A binding site that mixes exposed hydrocarbon with charged side chains poses a chemical problem: a partner must cover the greasy patches without stranding a charge away from water. The target here, a bacterial STAS domain-containing protein, presented such a surface to a nanobody. All structures and binding outcomes below were computed, and no affinity measurement backs them.

Target sequence: MQKYQLPHHLTFNNIKVVYQEVVALIHQGDALEISFDYIDTPNTLCSAFILACIKVSKAHHKKIFFVHVPKGVFVLLEHQDLISVVEGYCS

Starting nanobody: QVQLVESGGGLVQAEGSLRLSCLVSGDDADLFFIGWYRQAPGKQREFVARILGDSSIKYADSVRGRFTISKDNSKKTLYLQMGSLQPEDTAVYYCRLLNRRSYWGQGTQVTVSS

Predicted starting complex, target first:
Amino acid sequence: MQKYQLPHHLTFNNIKVVYQEVVALIHQGDALEISFDYIDTPNTLCSAFILACIKVSKAHHKKIFFVHVPKGVFVLLEHQDLISVVEGYCS
Amino acid sequence: QVQLVESGGGLVQAEGSLRLSCLVSGDDADLFFIGWYRQAPGKQREFVARILGDSSIKYADSVRGRFTISKDNSKKTLYLQMGSLQPEDTAVYYCRLLNRRSYWGQGTQVTVSS
Repeated sequence: MQKYQLPHHLTFNNIKVVYQEVVALIHQGDALEISFDYIDTPNTLCSAFILACIKVSKAHHKKIFFVHVPKGVFVLLEHQDLISVVEGYCS
Repeated sequence: QVQLVESGGGLVQAEGSLRLSCLVSGDDADLFFIGWYRQAPGKQREFVARILGDSSIKYADSVRGRFTISKDNSKKTLYLQMGSLQPEDTAVYYCRLLNRRSYWGQGTQVTVSS
């Protein structure tokens, strides 16, 4: 299983490159683990990124898992009514 | 280290009731994202109910209206009140805490006879 470590912050400056790197890894293998371990100040780019990765993985029949997701990201997802969509991809 | 221990399972007749408990212990035992899953013989483990935070509750369609999830943060205990039980509810019931890592209990058997 391939692994990708997110940077400490997802920003408008880095999100395009981060997403491109993750998509490349999704296509390379059967499964990808995406770690939120360094994320200390979650923002709405976190939820947008999660949904975009799920969309790509489903479109290409690949498996992804989000690990070490902090409470703040789950709070954002809950406020957006997205917990049911995302919780099955959290490990 | 976090540990989850389920209890309250058993044998009950159809239309009966049971109350399950899940005691969470350990230094990092925050009941923020916690829920119940079940696994019937020969089937995949399936979602039953969850609590996120203090009031965000979700039920699987198959148990909505019959089961009630609740928790007591001071006692570090998650509950599942199961009513109107049917043979199809027969399974091993697991609690799951999702707090940066996924923690599972060992499970408690619920058997509903017709």

Numbering runs sequentially along each chain, without an antibody scheme. Every replacement was in the nanobody, and each variant was compared with the parent sequence, the best design up to that point.

The first variant was F32I+L98M. In CDR1, F32 lay against target K71 and V75; in CDR3, L98 rested on target F74. Predicted affinity was about unchanged, so the parent stayed. I32 kept the same partners, M98 shifted to target S91, and binder D28 and N99 picked up K71. The gains and losses may have cancelled.

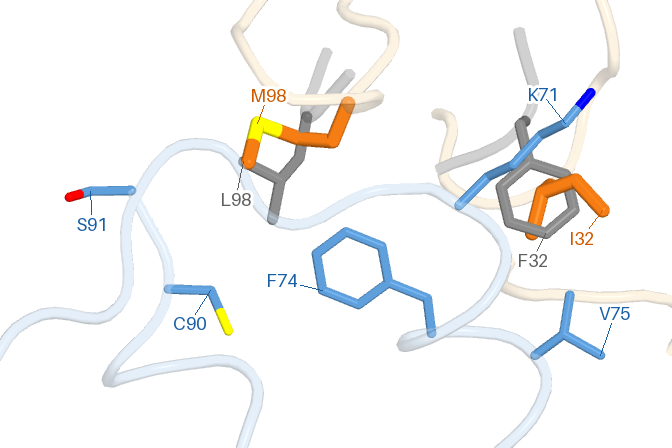
F32I+L98M with target K71, F74, V75 and S91, showing old side chains in gray, new ones in orange and target residues in blue. Each close-up shows one of several predicted models, with close polar atoms joined by dashes; the discussion ignores those that don't recur across predictions.

In F33Y+R100Y, the CDR1 ring of F33 had touched target F74, while R100 in CDR3 had bonded to target D37 and H68 and leaned on P70. The calculation strongly disfavored the pair. No reliable complex emerged, leaving the cause unresolved.

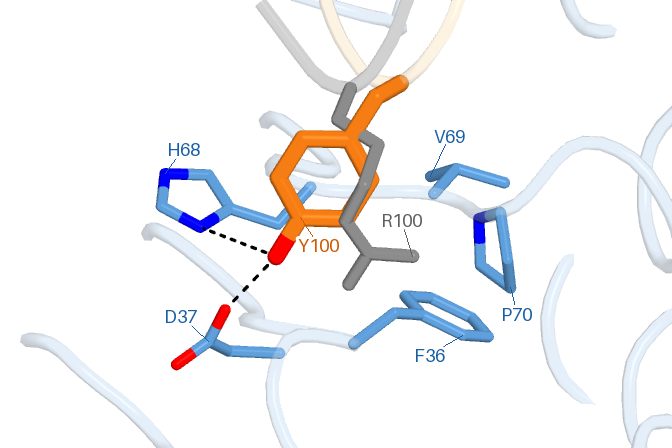
R100Y near target D37, H68 and P70.

L52Y+S102Y changed a CDR2 leucine lying against target E78 and I83, and a CDR3 serine that grazed target S91. It came out far behind in the prediction, without a dependable binding geometry. Either ring might have been too bulky.

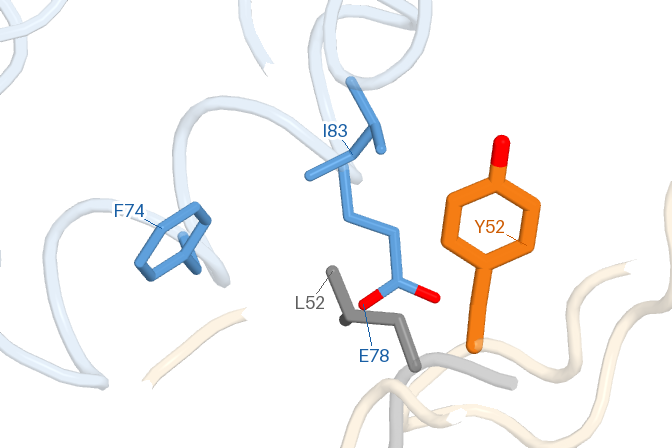
L52Y beside target F74, E78 and I83.

F32G+F33L removed the aromatic rings that met target K71, V75 and F74. The calculation found little difference, and the parent was retained. G32 only brushed K71, but L33 reached target F74 and I83, binder L52 traded I83 for V75, and binder R50 and R100 gained polar contacts. This rearrangement perhaps made up for the missing rings.

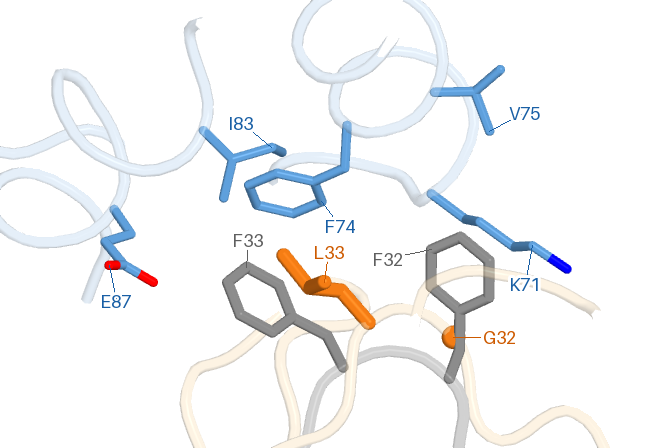
F32G+F33L with target K71, F74, V75 and I83.

F33W+R100K altered the ring on target F74 and the arginine engaging target D37 and H68. Predicted affinity fell steeply, and the nanobody could not be placed with confidence. Tryptophan may have crowded the interface, or lysine may have failed to reproduce arginine's hydrogen bonds.

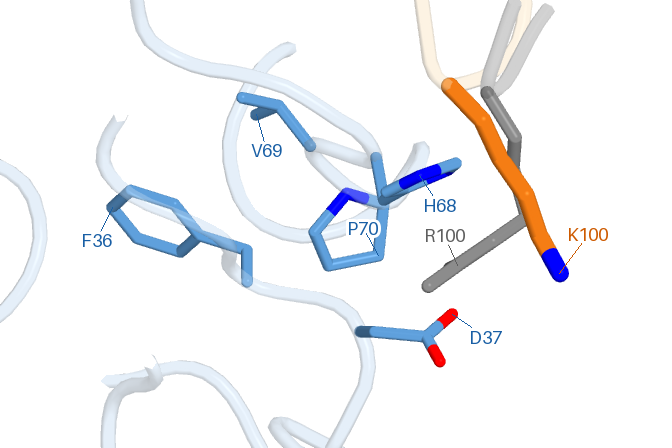
R100K near target D37, H68 and P70.

R100G+S102A removed that arginine's side chain, with its salt bridge to target D37, and the serine hydroxyl near target S91. This variant came out ahead in the prediction and became the parent sequence. G100 kept the backbone hydrogen bond to target H68, A102 settled against S91, and binder R101 formed a salt bridge with target E33. Smaller residues plausibly let CDR3 seat itself better.

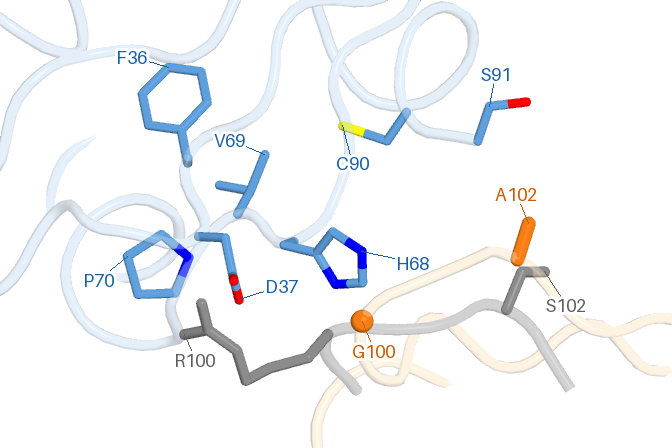
R100G+S102A with target D37, H68, P70 and S91.

D30K+F33Y reversed a CDR1 charge paired with target K71 and added a hydroxyl to F33, which now touched target F74, I83 and E87. It was heavily disfavored by the calculation and gave no trustworthy complex. Repulsion between the lysines was one possible cause, and the tyrosine another.

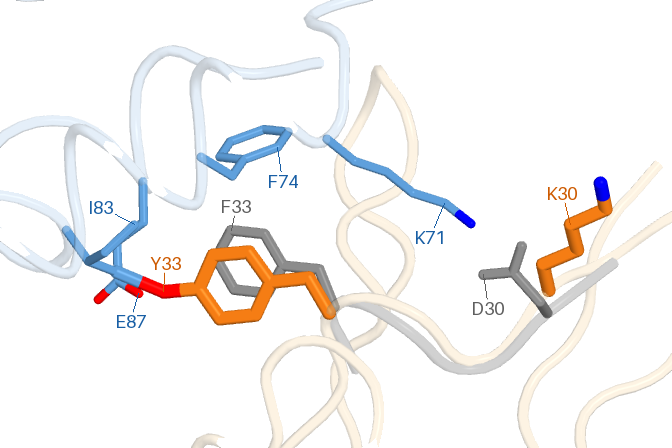
D30K+F33Y near target K71, F74, I83 and E87.

F32W alone enlarged a ring that, in this parent, touched only target K71. Predicted affinity rose, and the replacement was carried forward. W32 spanned target K71, F74 and V75, although binder F33 lost I83. The broad indole probably covered more nonpolar surface, including the hydrocarbon stem of the lysine.

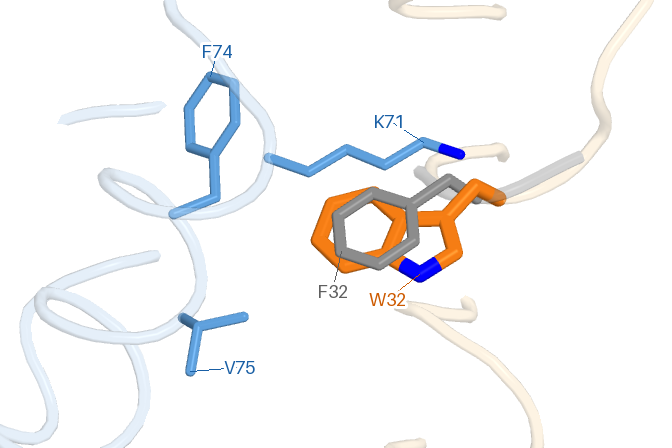
F32W against target K71, F74 and V75.

G100R restored arginine where glycine made just a backbone bond to target H68. The result lay far behind the parent in the prediction. R100 bonded extensively to the target backbone, including F36, D37 and I39, and formed a salt bridge with target D40. Elsewhere, however, binder Y37, R50 and S56 lost contacts with target E87, I83 and E78, respectively. The arginine seemingly gained its local bonds at the expense of the wider fit.

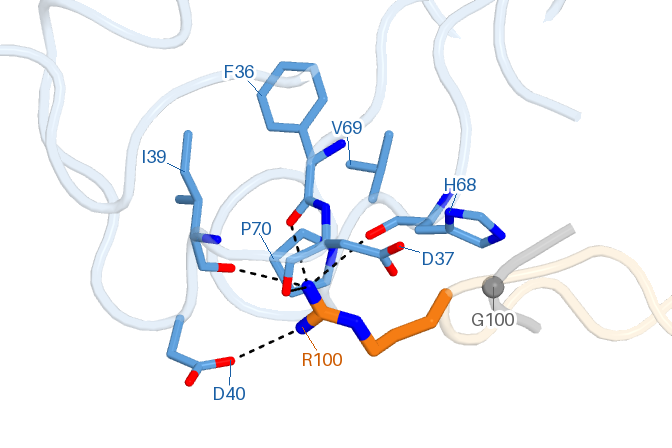
G100R among target F36, D37, I39, D40 and H68.

D30L+R96Y replaced the salt-bridge partner of target K71 and a CDR3 arginine that hydrogen-bonded to the backbone of target E87 and C90. Predicted affinity dropped sharply, with no convincing placement. Losing either polar anchor could have been responsible.

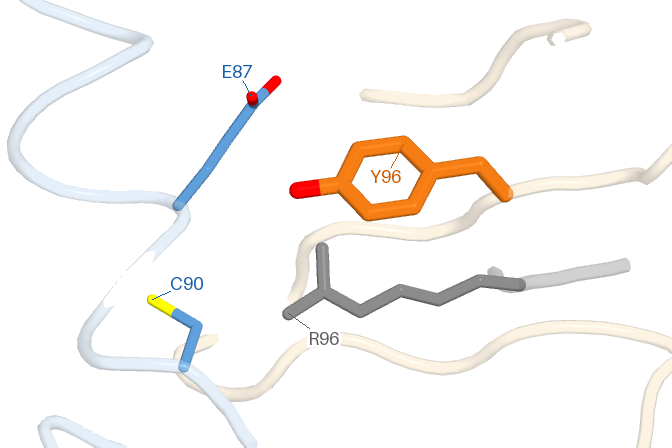
R96Y near target E87 and C90.

W32D+F33L changed the indole covering target K71, F74 and V75 and the neighboring ring on F74. The calculation disfavored it by a wide margin and settled on no reliable arrangement. Since L33 had been tolerated alongside G32, suspicion fell on the charge introduced over a nonpolar patch, though the parent also differed.

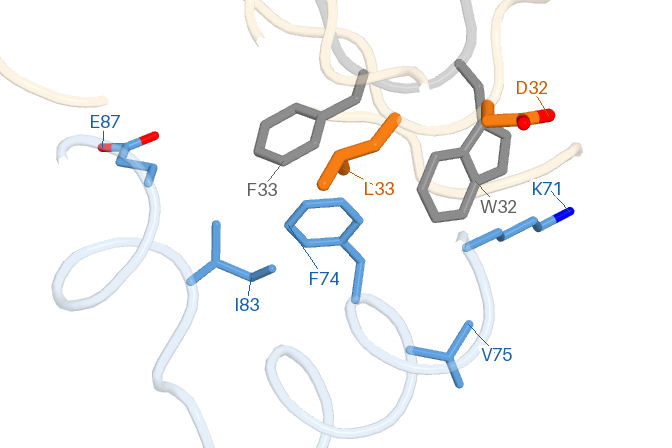
W32D+F33L with target K71, F74, V75 and I83.

F33Y+G100V modified the ring on target F74 and the glycine bonded to target H68. It came out far behind in the prediction, and no credible complex was found. Branched valine may have restricted the loop, but Y33 had already accompanied similar results.

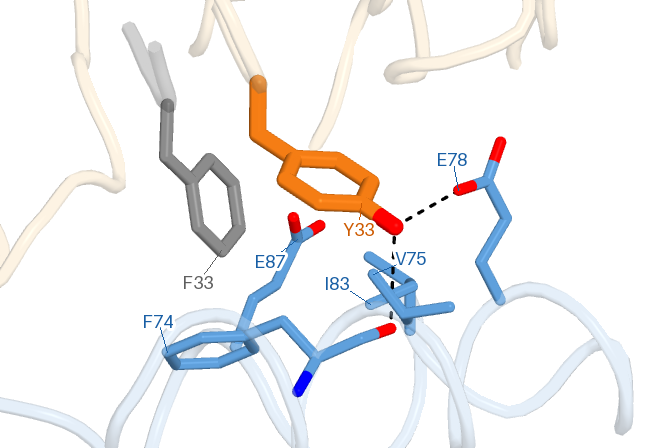
F33Y near target F74, I83 and E87.

W32Y+R101L exchanged the indole over target K71, F74 and V75 and a CDR3 arginine then resting on target S91. Predicted affinity fell a long way, and the binding geometry was uncertain. Position 32 had accepted smaller residues before, so the tyrosine hydroxyl or the missing arginine seemed likelier causes than size alone.

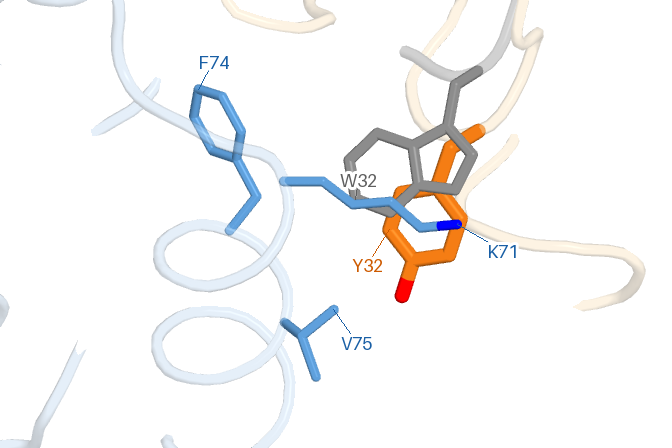
W32Y beside target K71, F74 and V75.

D54E+L98I lengthened a CDR2 residue with no persistent target contact and reshaped the leucine touching target F74 and C90. The calculation favored this variant, which became the parent sequence. E54 still lacked a steady partner, and I98 kept the leucine's partners. The contacts did not explain the gain, and neither replacement could be credited separately.

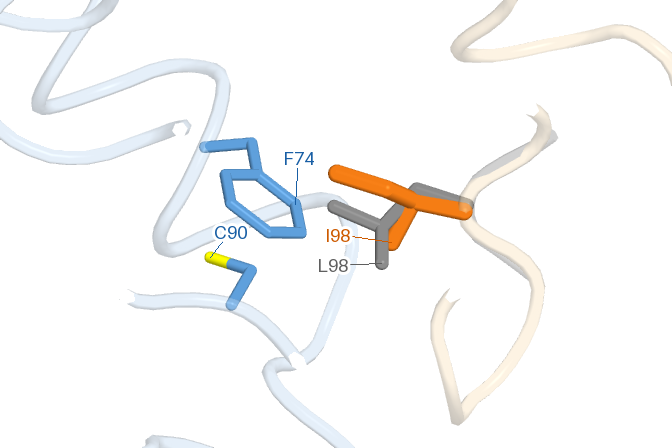
L98I against target F74 and C90.

G100R+R101K changed the glycine bonded to target H68 and the arginine that now paired with target E33 and lay against V67 and S91. Predicted affinity fell markedly. R100 held H68, but K101 merely skimmed S91; binder R50 lost its hydrogen bond to target S84, and I98 left C90. G100R had been costly alone, so the lysine's share was unclear.

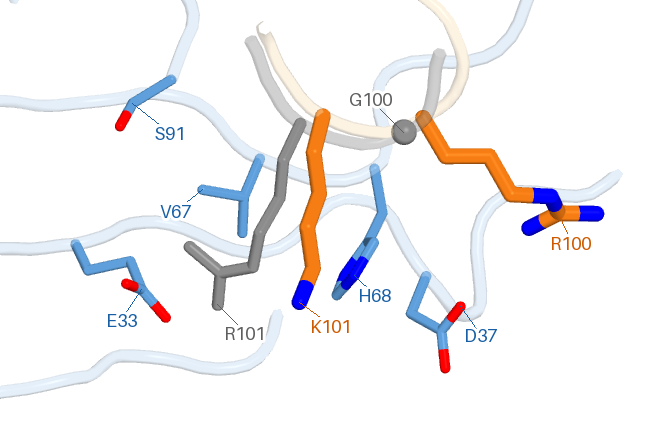
G100R+R101K with target E33, V67, H68 and S91.

F33L+R101Y replaced the ring contacting target F74 and I83 and the arginine engaging target E33, V67 and S91. It was strongly disfavored by the calculation. L33 kept only F74, Y101 turned to target H68, and binder R50 lost its salt bridge with target E87. A new bridge from binder K58 to target D81 apparently could not compensate.

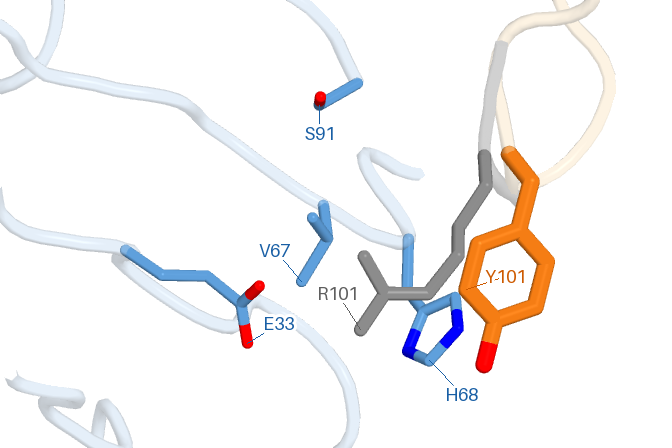
R101Y near target E33, V67, H68 and S91.

D30L+F33Y altered the charge paired with target K71 and the ring on target F74 and I83. The pair finished far behind in the prediction, with no dependable complex. Each replacement had appeared in other poorly scoring variants, but neither had been tested alone.

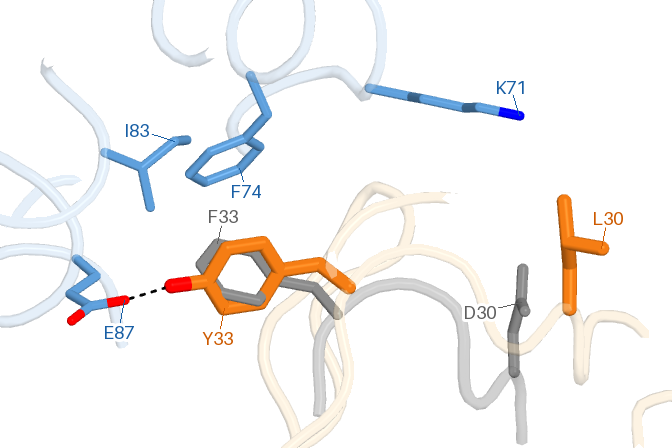
D30L+F33Y near target K71, F74, I83 and E87.

The best design overall carried F32W+D54E+L98I+R100G+S102A. It came out far ahead of the start in the prediction, with a confidently modelled interface.

Final nanobody: QVQLVESGGGLVQAEGSLRLSCLVSGDDADLWFIGWYRQAPGKQREFVARILGESSIKYADSVRGRFTISKDNSKKTLYLQMGSLQPEDTAVYYCRLINGRAYWGQGTQVTVSS

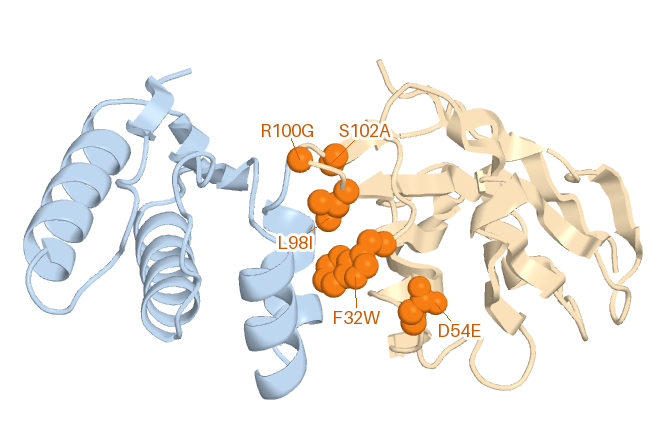
The final complex, with the target pale blue, the binder pale orange and side chains that differ from the start as orange spheres.

For this target, the predictions favored a nonpolar center ringed by polar anchors. Binder W32, F33, L52 and I98 covered the patch formed by target F74, V75, I83 and C90. At the rim, binder D30 paired with target K71, R50 with E87, and R101 with E33, while Y37, S56 and R96 hydrogen-bonded to E87, E78 and the backbone of E87 and C90, respectively. The clearest preferences, each isolated by a single replacement, were tryptophan over phenylalanine at binder position 32 and glycine over arginine at 100, where the backbone bond to target H68 sufficed. A small alanine at 102 accompanied a predicted gain.

The predictions argued against tyrosine or tryptophan at binder position 33, aspartate at 32, tyrosine at 52 or 102, and giving up D30, R96 or R101, although all of these warnings came from paired replacements. Above all, they favored preserving the fit across the whole site over adding contacts at one edge.